# Mutating an antibody Fv against a PepSY domain-containing protein

The target is a PepSY domain-containing protein from Alphaproteobacteria.

Target sequence: MSTAVFGLFSSFGGLVANAQTSDVEDVKNLLAAQVRDQGHTCDEPQSATKEENLSKPDEEVWDLECEDATYRVKLVPDMAAEIEKIE

Starting Fv, numbered sequentially along each chain: VH: EVQLVESGGGLVKPGGSLRLSCAASGFNSNFHMIHWVRQAPGKGLEWVSSIFGISGYTYYADSVKGRFTISRDNSGNSLFLQMNSLRVEDTAVYYCARMGGGSPNDDSGSGFKNWGQGTLVTVSS VL: QSVLTQTPSASGTPGQRVTISCSGSRSNIGSDDVYWFQQFPGAAPQLLIYRNNNRPSGVPARFSGSKSDTSASLAISGLRSEDEAHYYCAAWVSSSRRLVFGGGTKVTVL

Predicted complex (target, then binder):
Amino acid sequence: MSTAVFGLFSSFGGLVANAQTSDVEDVKNLLAAQVRDQGHTCDEPQSATKEENLSKPDEEVWDLECEDATYRVKLVPDMAAEIEKIE
Amino acid sequence: EVQLVESGGGLVKPGGSLRLSCAASGFNSNFHMIHWVRQAPGKGLEWVSSIFGISGYTYYADSVKGRFTISRDNSGNSLFLQMNSLRVEDTAVYYCARMGGGSPNDDSGSGFKNWGQGTLVTVSS
Amino acid sequence: QSVLTQTPSASGTPGQRVTISCSGSRSNIGSDDVYWFQQFPGAAPQLLIYRNNNRPSGVPARFSGSKSDTSASLAISGLRSEDEAHYYCAAWVSSSRRLVFGGGTKVTVL
């Protein structure tokens, strides 16, 4: 396991350490916090998956799997995240 | 409360470099689009660059592509604008800004702010 | 780059209604939401209207926004001396992935 040194989000697996391998874990925790802040339960966040087929550079979609439900989080420019329970 | 505070402006010679910072608080910038917008003395507002979302998609005005780089730390609490190969026409007050709220978590009442106070960049011989 | 066209100035006396226009095209205002910012002399811009016609908390009801086809409007009813400022329209243009501003309108209270 190599330590990477990054100046920016743009590189990983090389010299520059940006984000550690736990960036997916960090995203999971960020999504859970946001989902809870917007009034949903989200018991025990388990995984976060970027929905590449639904995402584009100015509309980013993530699915957060919690024990109680799966939450679809859609980020759009200049608005709060849109959260839909899709379980 | 939502707050954005810029810093790092100053006087620099043409061809020089400068790094601006934007401290974000009261919201998580990973869930938003944050813009750098500049205003030359006596002129209107001009978009410079944006960073969007958890993945950190970046966008640049044609006038700054290849010279400026927008970035964000992992926490989303700090944003940066690295400005290289500066020109006299880059002289402006630089703001970091979030354009709007739209949800209960974004509403901080009458003191709600989506723009920082600005930081002056002067490019002069 | 300014792709949105605003009248450069508007004026009125206290109590009057002033309307500011912001003209664009199908590819920007016709497809994307419009934002309005108020800027007092020497100060940073501040959000006035978001997503065409919504007021953030703290913005007086005398400010209203509307959008029709490729044009947007900001109306100030019951004009007050403290409304003297520059007003800018803006939109994030999804199709070209850029933020565009109008050139600004200076409102003068006579």

All structures and binding effects described here come from computation, not experiment.

## Design 1: VH G101P

VH Gly101, in CDR-H3, only grazes target Asp78, Met79 and Ala80. Replacing it with proline is expected to enhance affinity, and this becomes the working design.

VH Pro101 rests against target Met79 and forms a backbone hydrogen bond with target Ala80. Next door, VH Gly100 gains a backbone hydrogen bond with target Asp78, although VL Trp92 loses its packing against target Asp58. Proline probably stiffens this glycine-rich loop in a shape that pairs with the target's backbone, while offering the methionine a nonpolar surface.

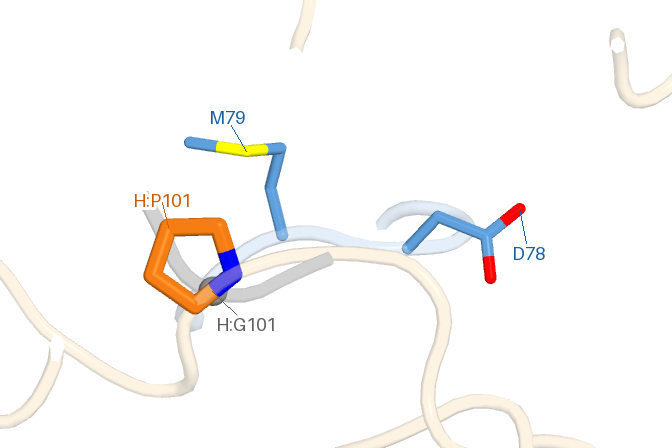
VH G101P, with the old residue in gray, the new one in orange, and target Asp78 and Met79 in blue. Here and below, any dashes link polar atoms that lie close in one sampled model; the text goes by what most predictions agree on, which may be fewer bonds.

## Design 2: VH G53R, VH Y57G and VL R97P

In CDR-H2, VH Gly53 brushes target Glu60 and Leu75, while VH Tyr57 hydrogen-bonds to target Lys50 and lies against target Pro57. VL Arg97, in CDR-L3, lightly touches the same proline. The triple mutant is predicted to bind far worse and is set aside.

No reliable binding pose emerges. Arginine may not fit where glycine sat, and removing the tyrosine ring probably costs useful contacts, but the mutations cannot be judged separately.

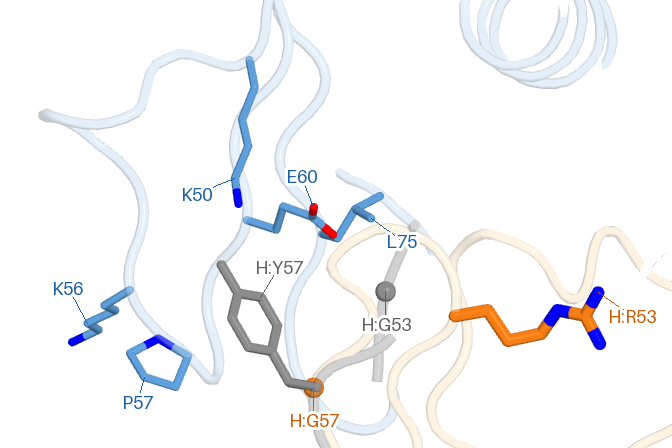
VH Y57G and G53R overlaid on the earlier pose, near target Lys50, Pro57, Glu60 and Leu75.

## Design 3: VH S29L

VH Ser29 sits in CDR-H1 and makes no lasting contact with the target. With leucine here, the design ranks far worse, so serine stays.

Leucine makes no lasting contact either, yet the pose moves. VH Ile54, Tyr57 and Pro101 lose their packing against target Leu31, Pro57 and Met79, respectively, while VH Phe52 picks up target Glu60. Contacts at the mutated position do not explain this; the larger side chain may reshape the loop.

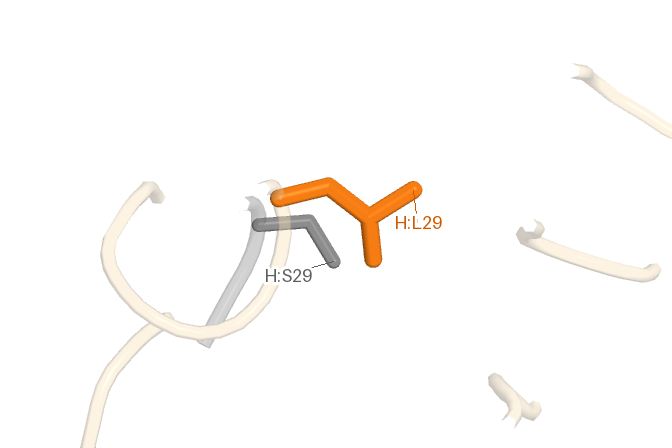
VH S29L, with the earlier binder overlaid on the new pose and no target residue close enough to draw.

## Design 4: VH F31R

VH Phe31, in CDR-H1, nestles against target Leu30, Leu31 and Gln34 on a helix and Leu75 on a strand. The arginine variant is expected to be a much weaker binder and is dropped.

It cannot be placed on the target with confidence. A likely reason is that this leucine-rich patch offers little to compensate for burying a positive charge.

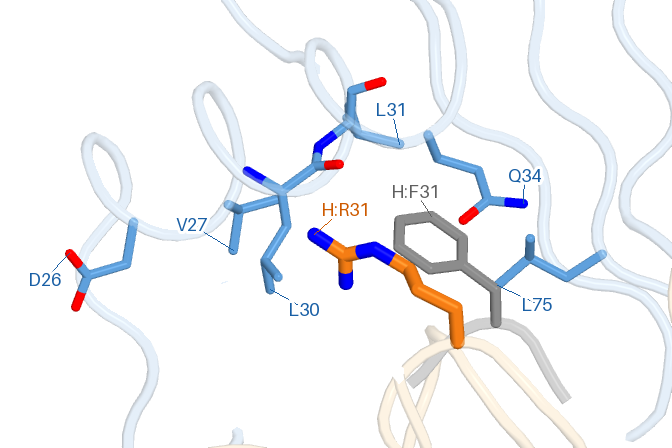
VH F31R overlaid on the earlier pose, beside target Leu30, Leu31, Gln34 and Leu75.

## Design 5: VH I54E, Y59T and P101E

In CDR-H2, VH Ile54 sits among target Val27, Leu31, Trp62 and Leu75, with its backbone hydrogen-bonded to target Glu60. VH Tyr59 leans on target Pro57 and hydrogen-bonds to its backbone, and VH Pro101 engages target Met79 and Ala80. Together, the mutations are predicted to be strongly deleterious, and none is kept.

The resulting pose is uncertain. Glutamate seems a poor match for the nonpolar partners of VH positions 54 and 101, and threonine may lack the tyrosine's reach. Any of these could be responsible.

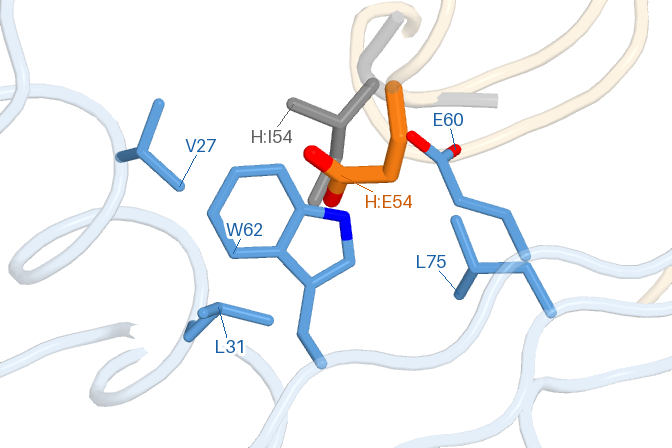
VH I54E overlaid on the earlier pose, among target Val27, Leu31, Glu60, Trp62 and Leu75.

## Design 6: VH H35Y

VH His35, at the end of CDR-H1, hydrogen-bonds to target Asp78. Tyrosine in its place is expected to reduce affinity sharply, so histidine remains.

There is no dependable model of this complex. Tyrosine can also donate a hydrogen bond, but it is longer and may crowd the aspartate or the surrounding antibody residues.

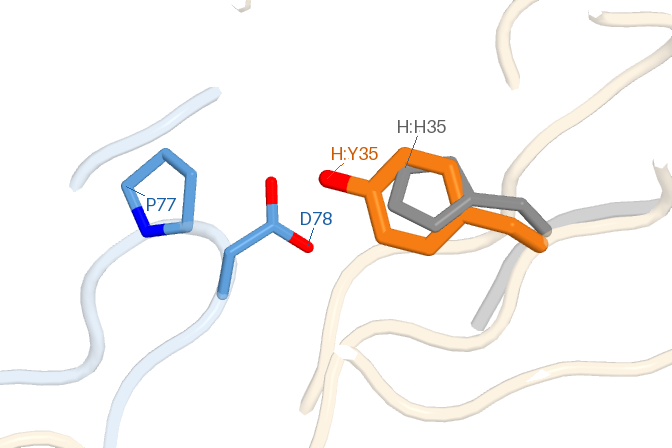
VH H35Y overlaid on the earlier pose, next to target Pro77 and Asp78.

## Design 7: VH F31H, VL Y35R and VL Y50E

VH Phe31 covers the target's leucine-rich patch. VL Tyr35, in CDR-L1, lies against target Asp78 and hydrogen-bonds to its backbone, while the framework residue VL Tyr50 contacts target Met79. This combination ranks far worse than the working design and is discarded.

No trustworthy pose is found. Each mutation puts a more polar or charged group where an aromatic ring packed, which plausibly weakens the fit, though their individual effects are unknown.

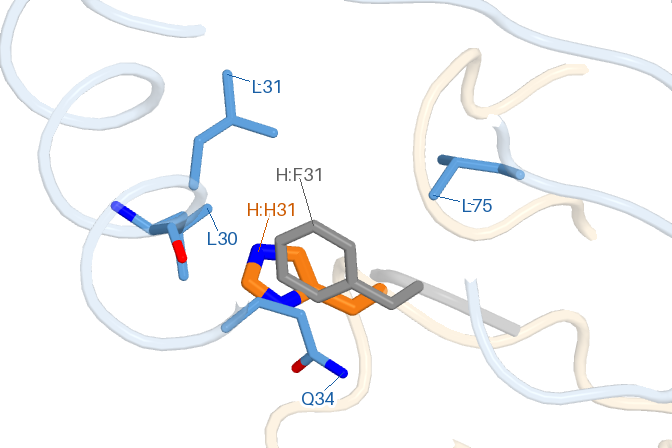
VH F31H overlaid on the earlier pose, with target Leu30, Leu31, Gln34 and Leu75.

## Design 8: VH H35I, VH S55T and VL R97K

VH His35 hydrogen-bonds to target Asp78, and VH Ser55, in CDR-H2, does so to target Lys50 and Glu60. VL Arg97 just reaches target Pro57. The variant is predicted to bind much worse, leaving the working design unchanged.

In a shifted pose, VH Ile35 has no stable target contact, and VH Thr55 holds target Glu60 but not Lys50. VH Gly100 and Pro101 lose their backbone pairing with the target. New contacts, including a salt bridge from VL Lys97 to target Asp58, apparently cannot compensate. Losing the histidine is a plausible cause, but this design does not isolate it.

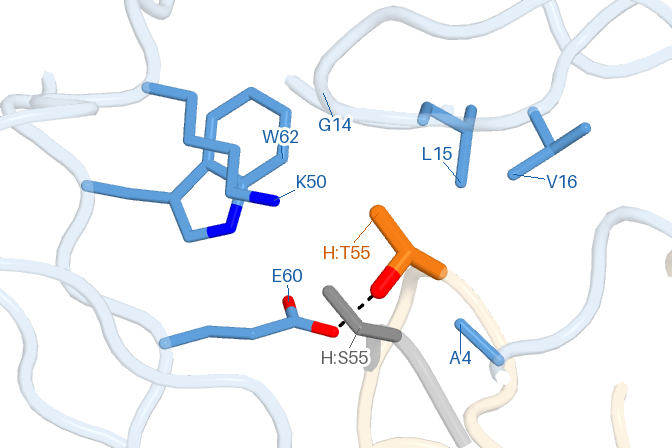
VH S55T, with nearby target residues including Lys50, Glu60 and Trp62.

## Design 9: VH M33E

VH Met33, in CDR-H1, rests on target Pro77. Glutamate here is predicted to be highly deleterious and is not adopted.

Without a reliable pose, the explanation is tentative: the carboxylate would face a nonpolar ring and might be repelled by nearby target Asp58 and Asp78.

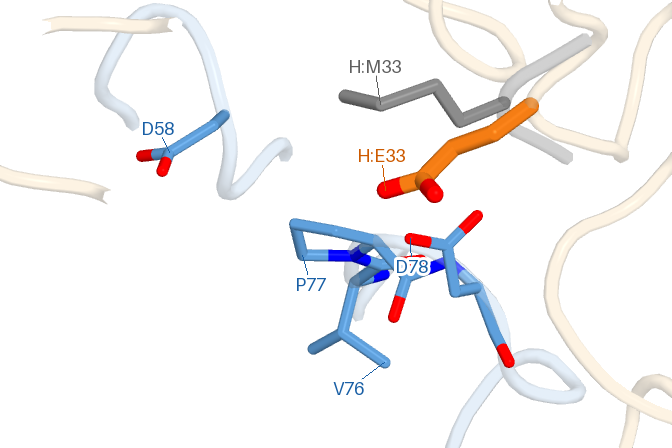
VH M33E overlaid on the earlier pose, near target Asp58, Val76, Pro77 and Asp78.

## Design 10: VH S103W

VH Ser103, in CDR-H3, makes only glancing contact with target Ala80. The change to tryptophan is predicted to be about neutral, so the working design keeps serine.

The indole settles against target Ala80, while VL Tyr35 loses its hydrogen bond to the backbone of target Asp78. The gain and loss may roughly cancel.

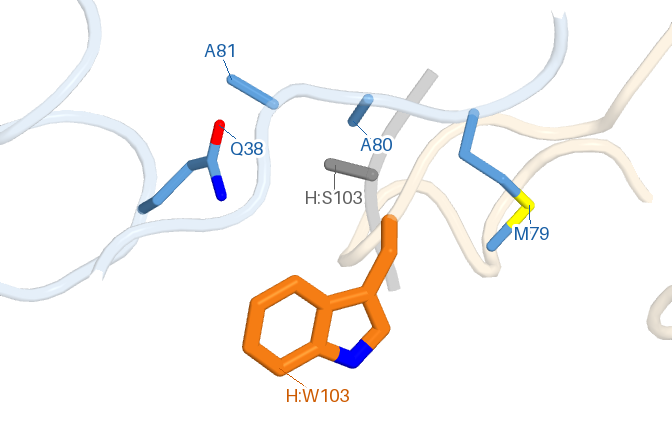
VH S103W beside target Gln38, Met79, Ala80 and Ala81.

## Design 11: VH G100K

VH Gly100, in CDR-H3, pairs its backbone with that of target Asp78. Introducing lysine is expected to reduce affinity greatly, and glycine is retained.

Although a positive charge near aspartate looks attractive, the variant yields no convincing pose. The position may lack room for a side chain, or need a backbone shape that glycine adopts most easily.

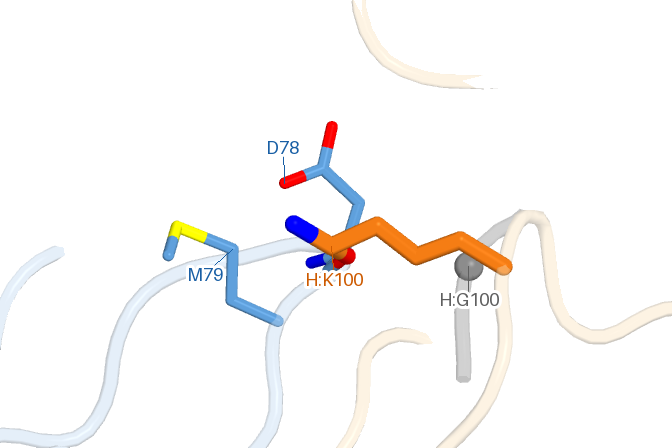
VH G100K beside target Asp78 and Met79.

## Design 12: VH H35I, I54V and G102V

VH His35 hydrogen-bonds to target Asp78, and VH Ile54 contacts target Val27, Leu31, Trp62 and Leu75. VH Gly102, in CDR-H3, skims target Ala80. This design is expected to be a far weaker binder and is not carried forward.

The pose changes, and neither VH Ile35 nor Val102 steadily touches the target. VH Val54 keeps the backbone hydrogen bond to target Glu60 but packs only against target Val27 and Leu30. VH Phe52 and Tyr57 lose their packing on target Pro57. Valine's shorter reach and the missing histidine bond may both contribute.

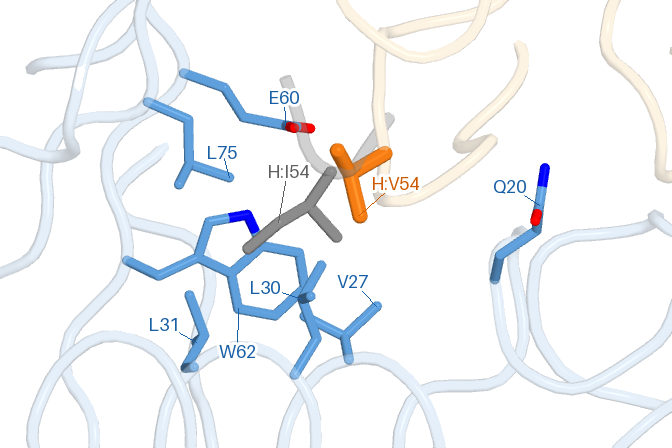
VH I54V among target Val27, Leu30, Leu31, Glu60, Trp62 and Leu75.

## Design 13: VH F52L

VH Phe52, in CDR-H2, spans two stretches of the target, touching Pro57, Asp58 and Glu59 in one and Leu75 and Val76 in the other. The leucine variant ranks far worse, so phenylalanine stays.

VH Leu52 retains only target Asp58, and VH Pro101 loses its packing on target Met79. Target Asp78 gains bonds to VL Tyr35 and Arg51 but also comes near the like-charged VL Asp33. Being hydrophobic seems insufficient here; bridging both stretches probably takes a broad, flat ring.

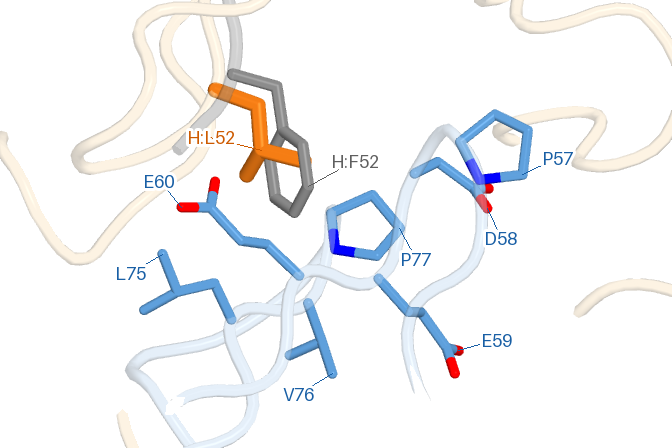
VH F52L with target Pro57 through Glu60 and Leu75 through Pro77.

## Design 14: VH S103L

VH Ser103, with its faint contact to target Ala80, now becomes leucine. The mutation is predicted to be beneficial and joins VH G101P in the working design.

VH Leu103 packs against target Gln38 and Ala80, and VH Pro104 also meets that alanine. VL Tyr35 switches its hydrogen bond from the backbone of target Asp78 to its side chain, though VL Asp33 comes close to the same negative charge. Since tryptophan is predicted to be neutral here, fit probably matters more than bulk: leucine may let the loop sit more snugly.

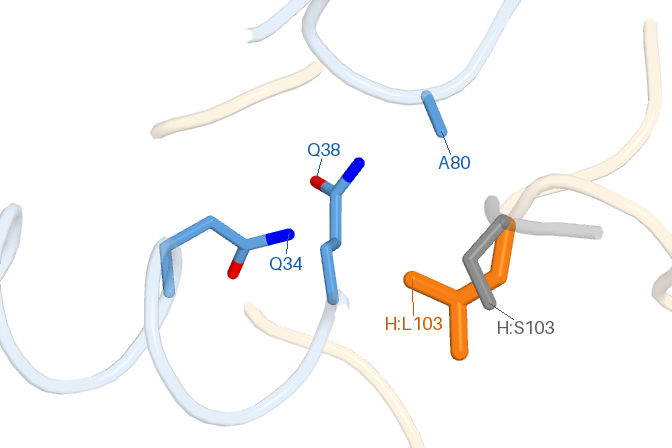
VH S103L near target Gln34, Gln38 and Ala80.

## Design 15: VH F31L, M33L and M99I

VH Phe31 contacts target Leu30, Leu31, Gln34 and Leu75, and VH Met33 lies on target Pro77. VH Met99, in CDR-H3, scarcely reaches target Asp78. The combination is predicted to bind better, and all three mutations are kept.

VH Leu31 retains the ring's partners except target Leu31, VH Leu33 stays on target Pro77, and VH Ile99 packs against target Asp78. VH Asn28 and Pro104 gain contact with target Leu30 and Gln38, respectively, while VH Phe52 loses target Pro77. Target Asp78 regains its hydrogen bond with VH His35, loses its side-chain bond to VL Tyr35, and is no longer close to VL Asp33. Branched, nonpolar side chains may fit these surfaces more neatly, but no single mutation can take the credit.

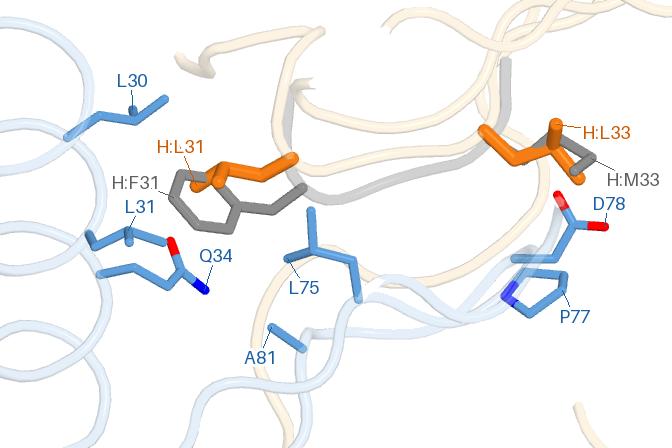
VH F31L and M33L with target Leu30, Leu31, Gln34, Leu75, Pro77 and Asp78.

## The resulting Fv

Design 15 is the best overall, carrying VH F31L, M33L, M99I, G101P and S103L with VL unchanged. It is predicted to bind far better than the starting Fv, and its interface is modelled with confidence. In this model, VH Leu103 rests against target Asp37.

Final sequence: VH: EVQLVESGGGLVKPGGSLRLSCAASGFNSNLHLIHWVRQAPGKGLEWVSSIFGISGYTYYADSVKGRFTISRDNSGNSLFLQMNSLRVEDTAVYYCARIGPGLPNDDSGSGFKNWGQGTLVTVSS VL: QSVLTQTPSASGTPGQRVTISCSGSRSNIGSDDVYWFQQFPGAAPQLLIYRNNNRPSGVPARFSGSKSDTSASLAISGLRSEDEAHYYCAAWVSSSRRLVFGGGTKVTVL

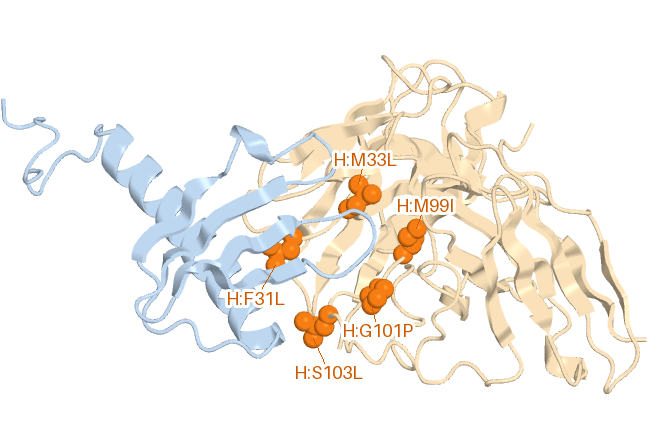
The whole final complex, with the target in pale blue, the Fv in pale orange and the mutated side chains as orange spheres.

## What this target wants from a binder

The predictions favor nonpolar side chains over the patch formed by target Val27, Leu30, Leu31, Trp62 and Leu75: isoleucine at VH 54, and leucine or phenylalanine at VH 31. They also favor phenylalanine at VH 52 to bridge neighboring stretches of the target, and leucine or methionine at VH 33 against target Pro77.

Along target Asp78 to Ala80, the preferred arrangement has a hydrogen-bonding histidine at VH 35, with VH Gly100 and Pro101 pairing with the target's backbone. Leucine is favored over serine or tryptophan at VH 103, while VH Ile99 is supported only in combination.

The best model also keeps VH Ser55, Tyr57 and Tyr59 as hydrogen-bonding partners around target Lys50, Pro57 and Glu60. VL Trp92 and Ser94 engage target Asp58, and VL Tyr35, Tyr50 and Arg51 line target Asp78, Met79 and Glu82.

The predictions argue against placing charges on the nonpolar surfaces, shrinking VH Phe52, or enlarging VH His35 or Gly100. They also favor keeping VH Ser29, which appears to influence the pose without steadily touching the target. A new salt bridge is not expected to rescue a design that gives up established packing and hydrogen bonds.